Designing a minibinder against an Elstera addiction module antidote protein

An arginine projects from a helix of the target, the addiction module antidote protein from Elstera, offering a binder both a positive charge and a long side chain to lean against. Beside it lies a nonpolar patch bordered by charged residues.

Target sequence: MTAPYDPADYLTTPGRIQALLEVSFEEEDAETNGYLVVGALNAIVRKRGVAEVAAAAGLNPTGLYKMLSPGRQPSIATVLRVMRALGYRLAPIRLGEAEDGAEHSQSDNDG

Starting minibinder, 94 residues: QTIEELREKAEEVAEKEDPEEILEEIEEILEELEDIVEKEVKKDKKNKKAKKKLAKVKALIELVKDYKEEKAGPEEMLSNAQFVLRLAMYILNN

Modelled complex:
């Protein structure tokens, strides 16, 4: 009776983090100056716990909190440390190709 | 209650300056969008794009609720509201 697909599969902490990062990176462009990615990192780090993420990133908690404040542009080194602490490695995607490289099918078309 | 109607509502919200009003209205928009996308997922369980969109919408709804409960000062609250609104508009357009 119950379909195998369940919306709750997208409510896990890793799935929520993934979704927020995806939408923020996708919308980020030259006019947003990194503010969307920083906004996403700020929200995620505050939810996970600033102390926990700071320890994993090799940063002190006060410094991490300030670096991710609205309007700030943290260094690329800070972004990489925080992304690694969250379990992510950044990689380039060539513009005009499939997102994430997973699906080139008819449903992953972007303009 | 179509995607286009939600887009128009979001554009109207973008002109507001009261962060509490922005958060309330964008939450309503996201909840309606969530319902639309949930139906799309149920109709085609192999639609990975709809599944990803649903996850994004759910993440933003949770974020809006967190922002509404924060005791941020008015400037930070407005920044948070505008951040989530910008992402919601992206989802509505894609």
């Amino acid at each position: 009776m119950t379909a195998p697909y369940d919306p709750a599969d997208y409510l896990t902490t890793p799935g929520r983090i993934q979704a927020l990062l995806e939408v923020s990176f996708e919308e980020e462009d030259a006019e947003t100056n990194g503010y969307l990615v920083v906004g996403a990192l700020n929200a995620i780090v505050r939810k996970r716990g600033v102390a926990e993420v700071a320890a994993a990133a090799g940063l002190n908690p006060t410094g991490l909190y300030k670096m991710l404040s609205p309007g700030r542009q943290p260094s690329i080194a800070t972004v990489l440390r925080v992304m690694r602490a969250l379990g992510y490695r950044l990689a380039p995607i060539r513009l005009g190709e499939a997102e994430d490289g997973a699906e080139h099918s008819q449903s992953d078309n972007d303009g | 209650q179509t995607i286009e109607e939600l887009r128009e509502k979001a554009e109207e919200v973008a002109e507001k300056e009261d962060p509490e009003e922005i958060l309330e209205e964008i939450e309503e928009i996201l909840e309606e969008l969530e319902d639309i996308v949930e139906k799309e997922v149920k109709k085609d369980k192999k639609n990975k794009k709809a599944k990803k969109k649903l996850a994004k919408v759910k993440a933003l709804i949770e974020l809006v609720k967190d922002y509404k409960e924060e005791k941020a000062g008015p400037e930070e609250m407005l920044s948070n509201a505008q951040f989530v609104l910008r992402l919601a508009m992206y989802i509505l357009n894609n």

Binder helix 3 meets this arginine, target Arg16, through Ala59 and Glu62, while helix 4 covers target Val23, Glu27 and Leu36. All structures and outcomes here are computed, and none has been confirmed by experiment. Each trial changes the running best binder, initially the starting design.

Trial 1. The binder with Glu62Ser and Arg86Val is predicted to bind less avidly than the running best. Glu62 gives up salt bridges to target Arg16 and Lys47, and Arg86 its bridge to target Glu27. The binder docks differently, with Ser62 at target Glu27 and Val86 at target Tyr5 and Tyr10, suggesting that the charge pairs help orient it.

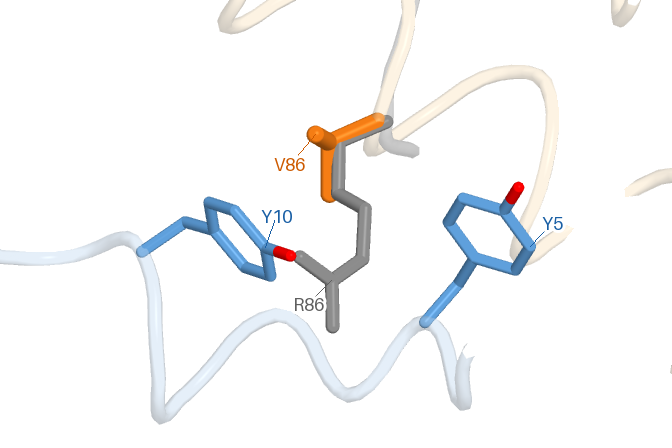
Arg86Val near target Tyr5 and Tyr10, with the old binder laid onto the new pose, the old side chain gray, the new orange and target residues blue. Dashes in these pictures mark polar contacts in a single prediction; the text counts only contacts that most of the models share.

Trial 2. Upon Lys48Pro and Leu54Ile, the complex is expected to form about as readily. Lys48 only grazes target Glu103, and neither Pro48 nor either residue at position 54 holds a lasting contact, so there seems little to lose.

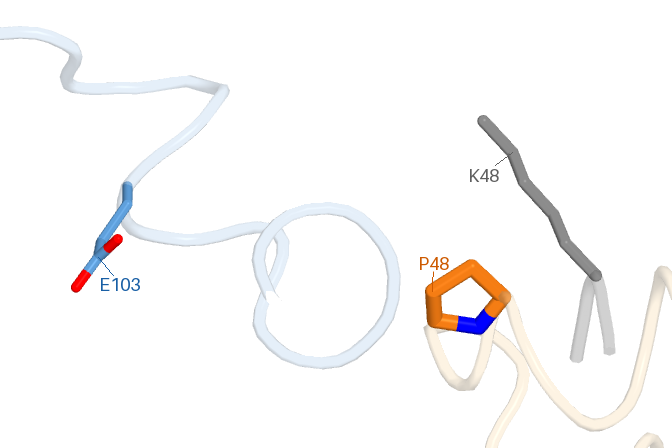
Lys48Pro, shown with target Glu103.

Trial 3. The Lys58Arg and Tyr90Trp form is predicted to perform on a par with the running best. Arg58 keeps target Leu11 and adds Tyr10. Trp90 stays against target Glu26 and Glu27 but loses Val23 and the hydrogen bond to Glu26. Gains and losses may cancel.

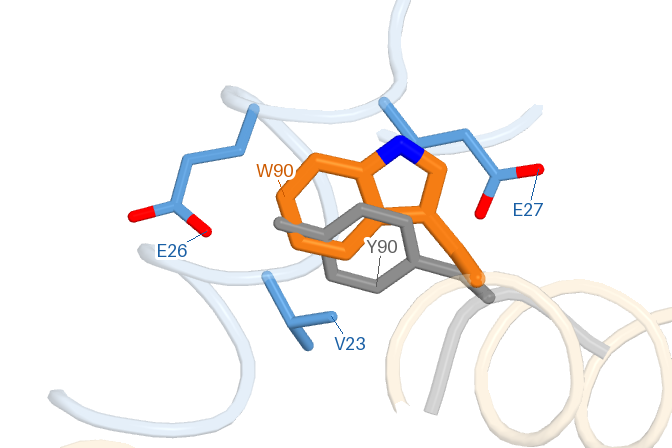
Tyr90Trp with target Val23, Glu26 and Glu27.

Trial 4. If Lys51Arg and Leu63Lys were made, predicted binding would be severely compromised. Lys51 only brushes target Tyr10, whereas Leu63 rests on target Leu20 and Ala43. The variant cannot be placed reliably. Burying a charge against nonpolar residues is the likely cost, although the changes are not tested separately.

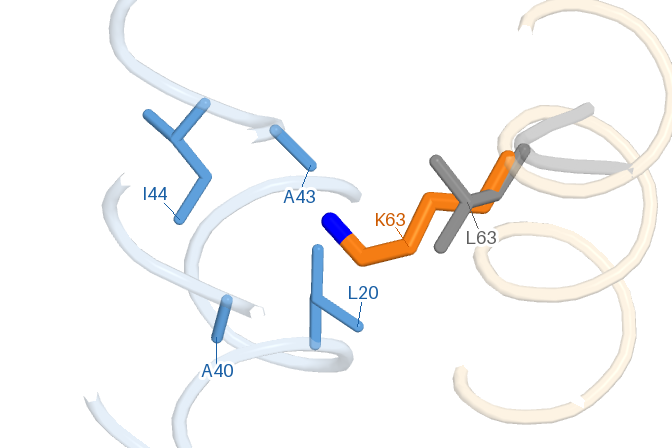
Leu63Lys laid onto the earlier pose, with target Leu20, Ala40, Ala43 and Ile44.

Trial 5. The binder with Glu62Asp and Leu63Ile is expected to bind about as avidly as the running best. Despite a shifted pose, Asp62 retains the salt bridge to target Arg16, though not to Lys47, and Ile63 still covers target Leu20 and Ala43. Preserving each side chain's chemistry apparently suffices.

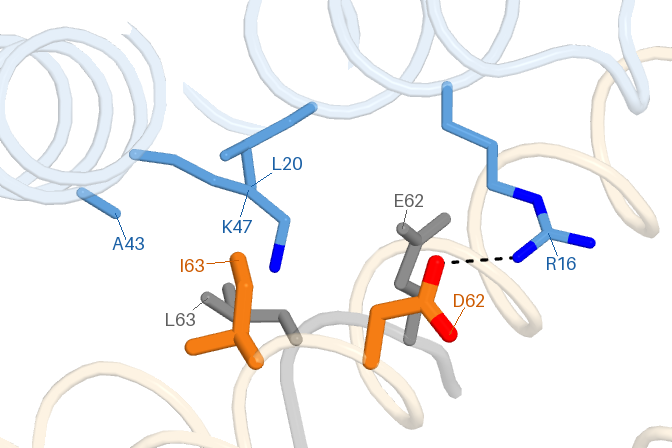
Glu62Asp and Leu63Ile with target Arg16, Leu20, Ala43 and Lys47.

Trial 6. Upon Lys45Pro and Asp66Phe, the complex is predicted to form more readily. Position 66 trades a salt bridge with target Lys47 for aromatic packing against that lysine and Tyr10. The pose shifts, and binder Glu62 gains a hydrogen bond to the backbone of target Leu11. Loop position 45 stays off the interface, but proline might stiffen the binder, so neither change can take sole credit. Both are carried forward.

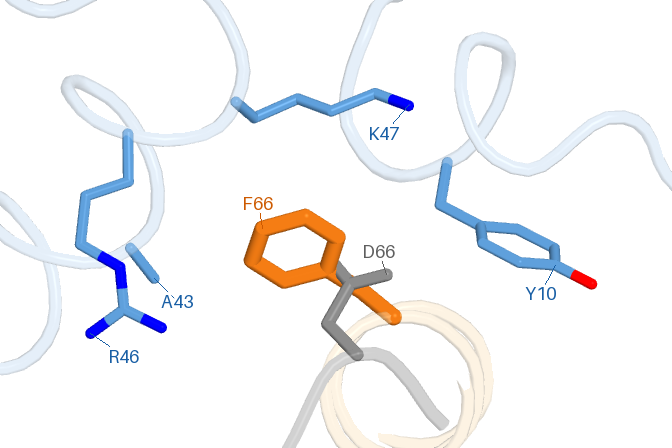
Asp66Phe with target Tyr10, Ala43, Arg46 and Lys47.

Trial 7. The Lys56His and Ala59Tyr form is computed to perform far worse than the running best. Beforehand, Lys56 touches target Val23 and pairs with Glu26, while Ala59 nestles among target Arg16, Ala19 and Leu20. Afterward, no dependable arrangement emerges. Tyrosine may overfill the alanine's space, and losing the lysine's charge could contribute.

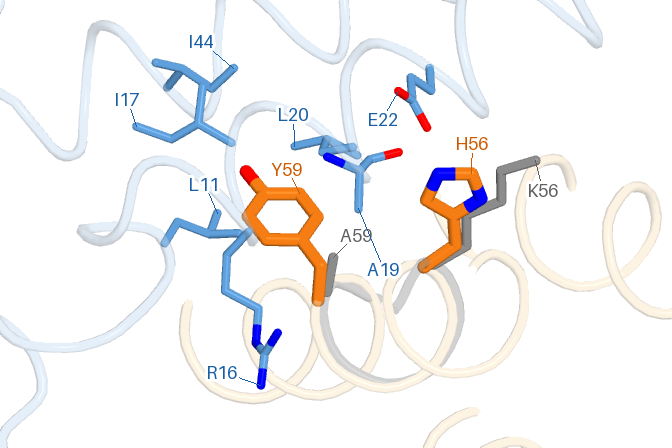
Ala59Tyr and Lys56His laid onto the earlier pose, with target residues including Arg16, Ala19, Leu20 and Glu22.

Trial 8. If Ala55Leu were made, modelled binding would be compromised. Ala55 lightly touches target Ala19, and the larger leucine merely skims target Arg16 and Ala19. These contacts do not explain the loss.

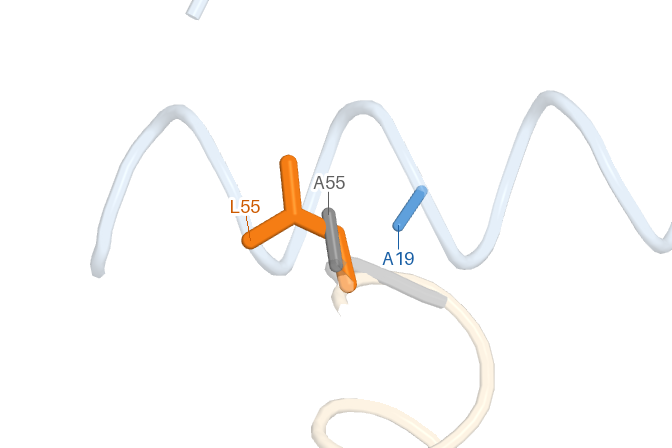
Ala55Leu beside target Ala19.

Trial 9. The binder with Glu76Ile is predicted to bind about as avidly as the running best. The salt bridge to target Arg46 disappears, and isoleucine finds no regular partner. The bridge seems dispensable, perhaps because binder Glu70 also pairs with that arginine.

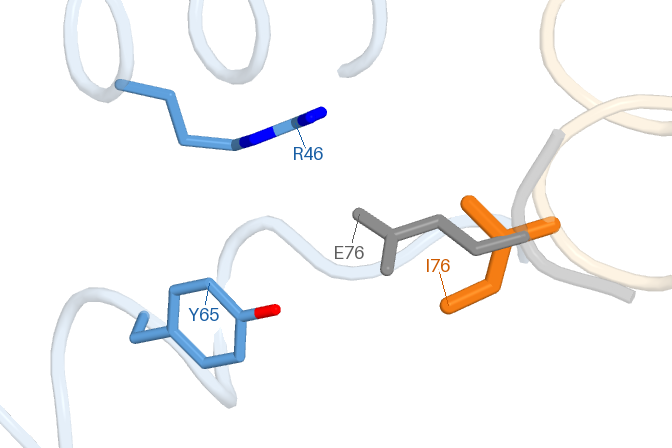
Glu76Ile with target Arg46 and Tyr65.

Trial 10. Upon Ala59Pro, the modelled complex forms about as readily. Proline keeps the contact with target Arg16 but leaves Ala19 and Leu20, while binder Glu62 gains hydrogen bonds to target Thr12. Although proline often strains a helix, its compact ring appears to fit here.

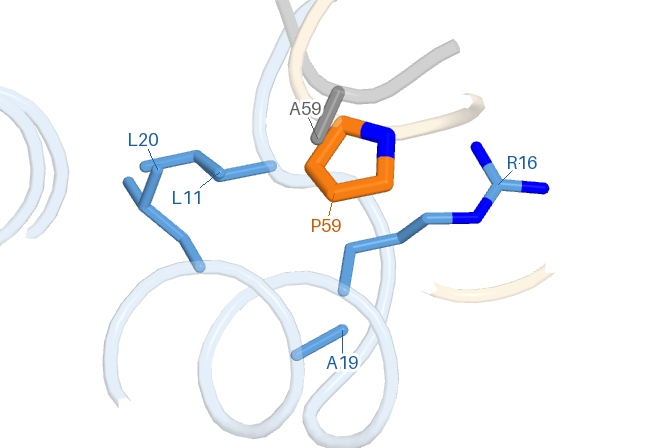
Ala59Pro with target Leu11, Arg16, Ala19 and Leu20.

Trial 11. The Leu60Arg and Glu70Lys form is predicted to perform far worse than the running best. Leu60 originally brushes target Leu20, and Glu70 pairs with target Arg46, but the variant has no trustworthy placement. Arg60 may disturb nonpolar packing, Lys70 may repel the target arginine, or both.

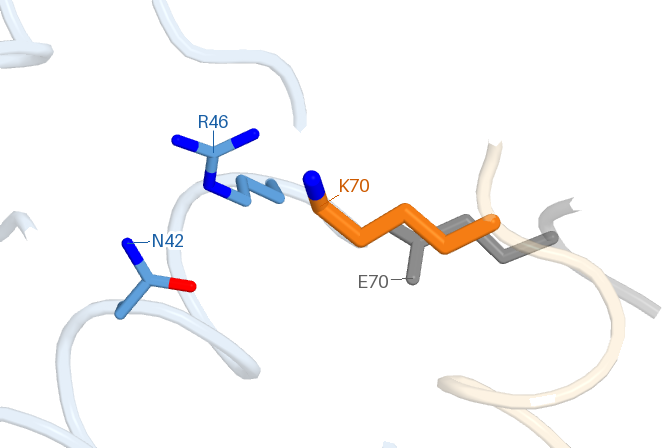
Glu70Lys with target Asn42 and Arg46.

Trial 12. If Glu69Met and Glu76Ile were made, predicted binding would be essentially untouched. Position 69 exchanges target Pro7 for Pro4 and Tyr5. Position 76 again loses its bridge to target Arg46 and only skims target Pro70. The added nonpolar surface seems to bring no net benefit.

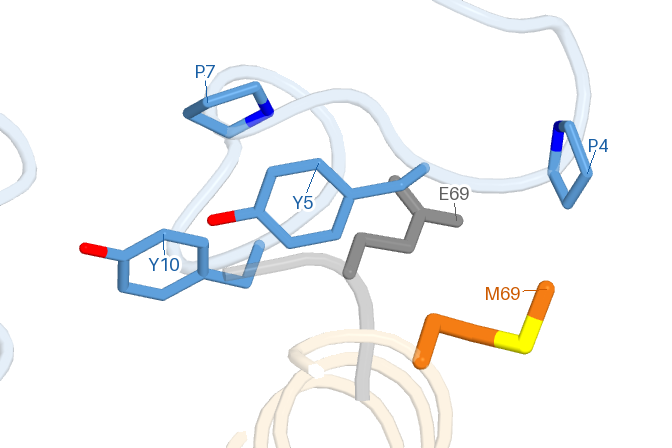
Glu69Met with target Pro4, Tyr5, Pro7 and Tyr10.

Trial 13. The binder with Glu62Leu is expected to bind far less avidly than the running best. Leucine still lies against target Tyr10 and Arg16, but it can make neither the salt bridge to Arg16 nor the hydrogen bond to the target's Leu11 backbone. Together with the serine and aspartate trials, this suggests that position 62 needs a carboxylate.

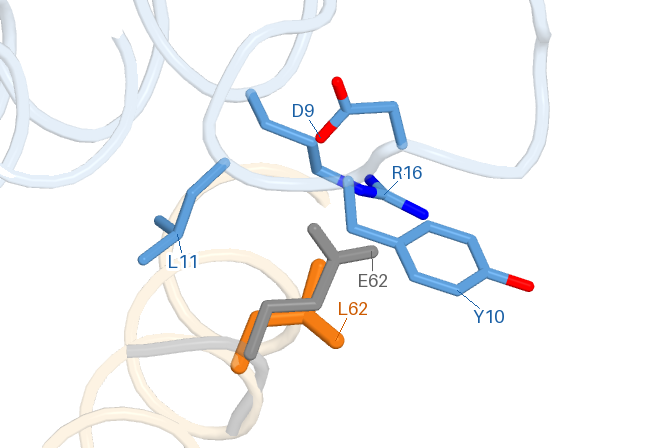
Glu62Leu with target Asp9, Tyr10, Leu11 and Arg16.

Trial 14. Upon Ala59Tyr alone, the complex is predicted to form far less readily. The ring leaves target Arg16 and Ala19, settling against Leu20, Leu36 and Ala40 with new backbone hydrogen bonds. The pose shifts, and binder Lys56 loses target Val23 and Glu26. Bulk apparently pushes the helix out of register, which could account for much of trial 7.

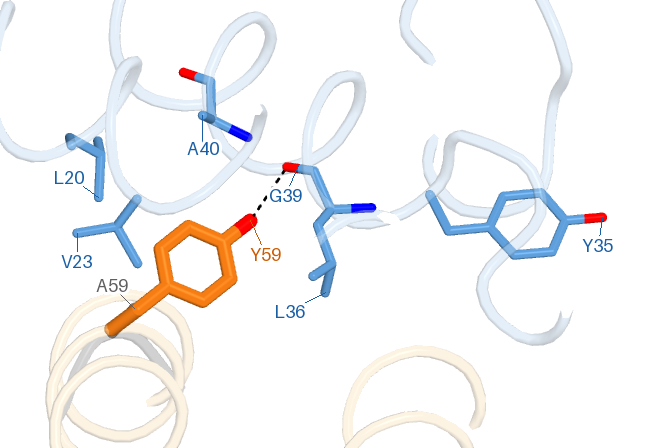
Ala59Tyr with target residues including Leu20, Leu36 and Ala40, the old binder laid onto the new pose.

Trial 15. The Leu60Ile form is computed to perform on a par with the running best. A faint contact with target Leu20 gives way to packing against target Val23, which binder Ile91 in turn releases. One nonpolar contact seems to replace another.

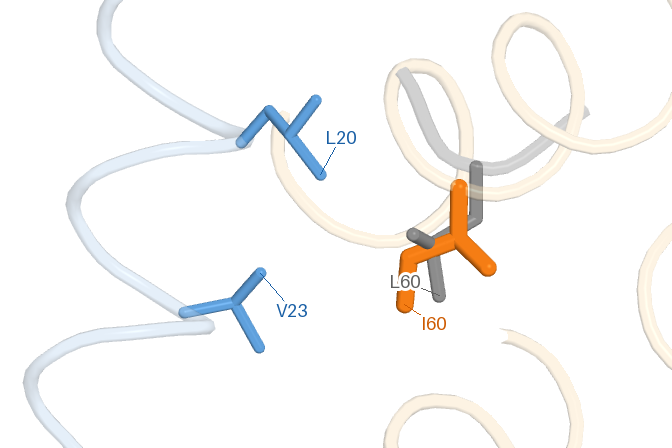
Leu60Ile with target Leu20 and Val23.

Trial 16. If Lys56Tyr were made, predicted binding would be improved. Tyrosine replaces the salt bridge to target Glu26 with a hydrogen bond and extends the packing from target Val23 to Ala19, Glu22 and Glu26. Binder Lys52 now pairs with target Glu26, so the gain plausibly comes from covering more of the helix while keeping that charge partnered. The change is carried forward.

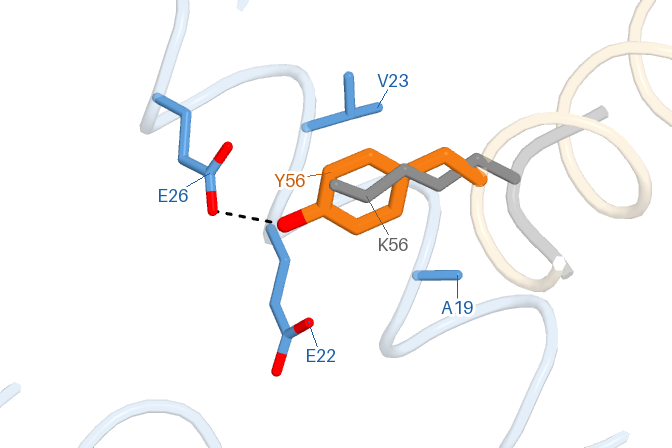
Lys56Tyr with target Ala19, Glu22, Val23 and Glu26.

The best design overall combines Lys45Pro, Lys56Tyr and Asp66Phe. Its interface is modelled with confidence, and it is predicted to bind far better than the starting design.

Final sequence: QTIEELREKAEEVAEKEDPEEILEEIEEILEELEDIVEKEVKKDPKNKKAKKKLAYVKALIELVKFYKEEKAGPEEMLSNAQFVLRLAMYILNN

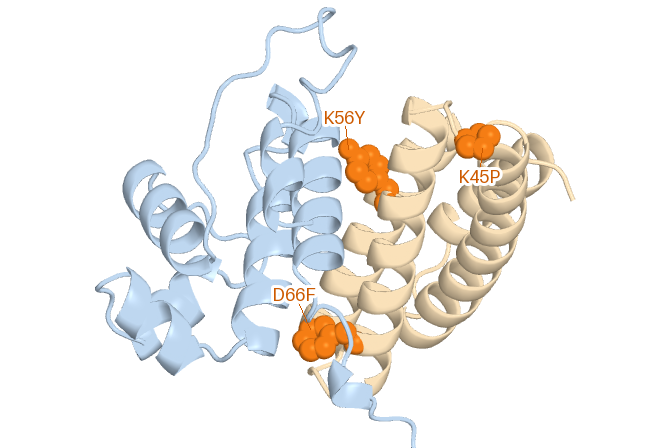
The whole final complex, with the target pale blue, the binder pale orange and side chains that differ from the start as orange spheres.

The predictions favor a binder whose helix 3 presents an acid at position 62 to target Arg16, a compact residue at 59, and aliphatic side chains at 60 and 63 near target Leu20. Aromatic rings flank this center: binder Tyr56 lies along the target helix, and binder Phe66, tested only alongside Pro45, ends up against target Leu11, Ala43 and Lys47. On binder helix 4, Phe83, Leu87 and Ile91 supply nonpolar packing, though none is varied. Position 90 accepts tyrosine or tryptophan, while binder Arg86 and loop residue Glu70 complement target Glu27 and Arg46, respectively.

The predictions disfavor bulk at binder positions 55 and 59 and loss of the acid at 62. On the less certain evidence of paired changes, they also argue against removing Arg86 or placing positive charge at 60, 63 or 70.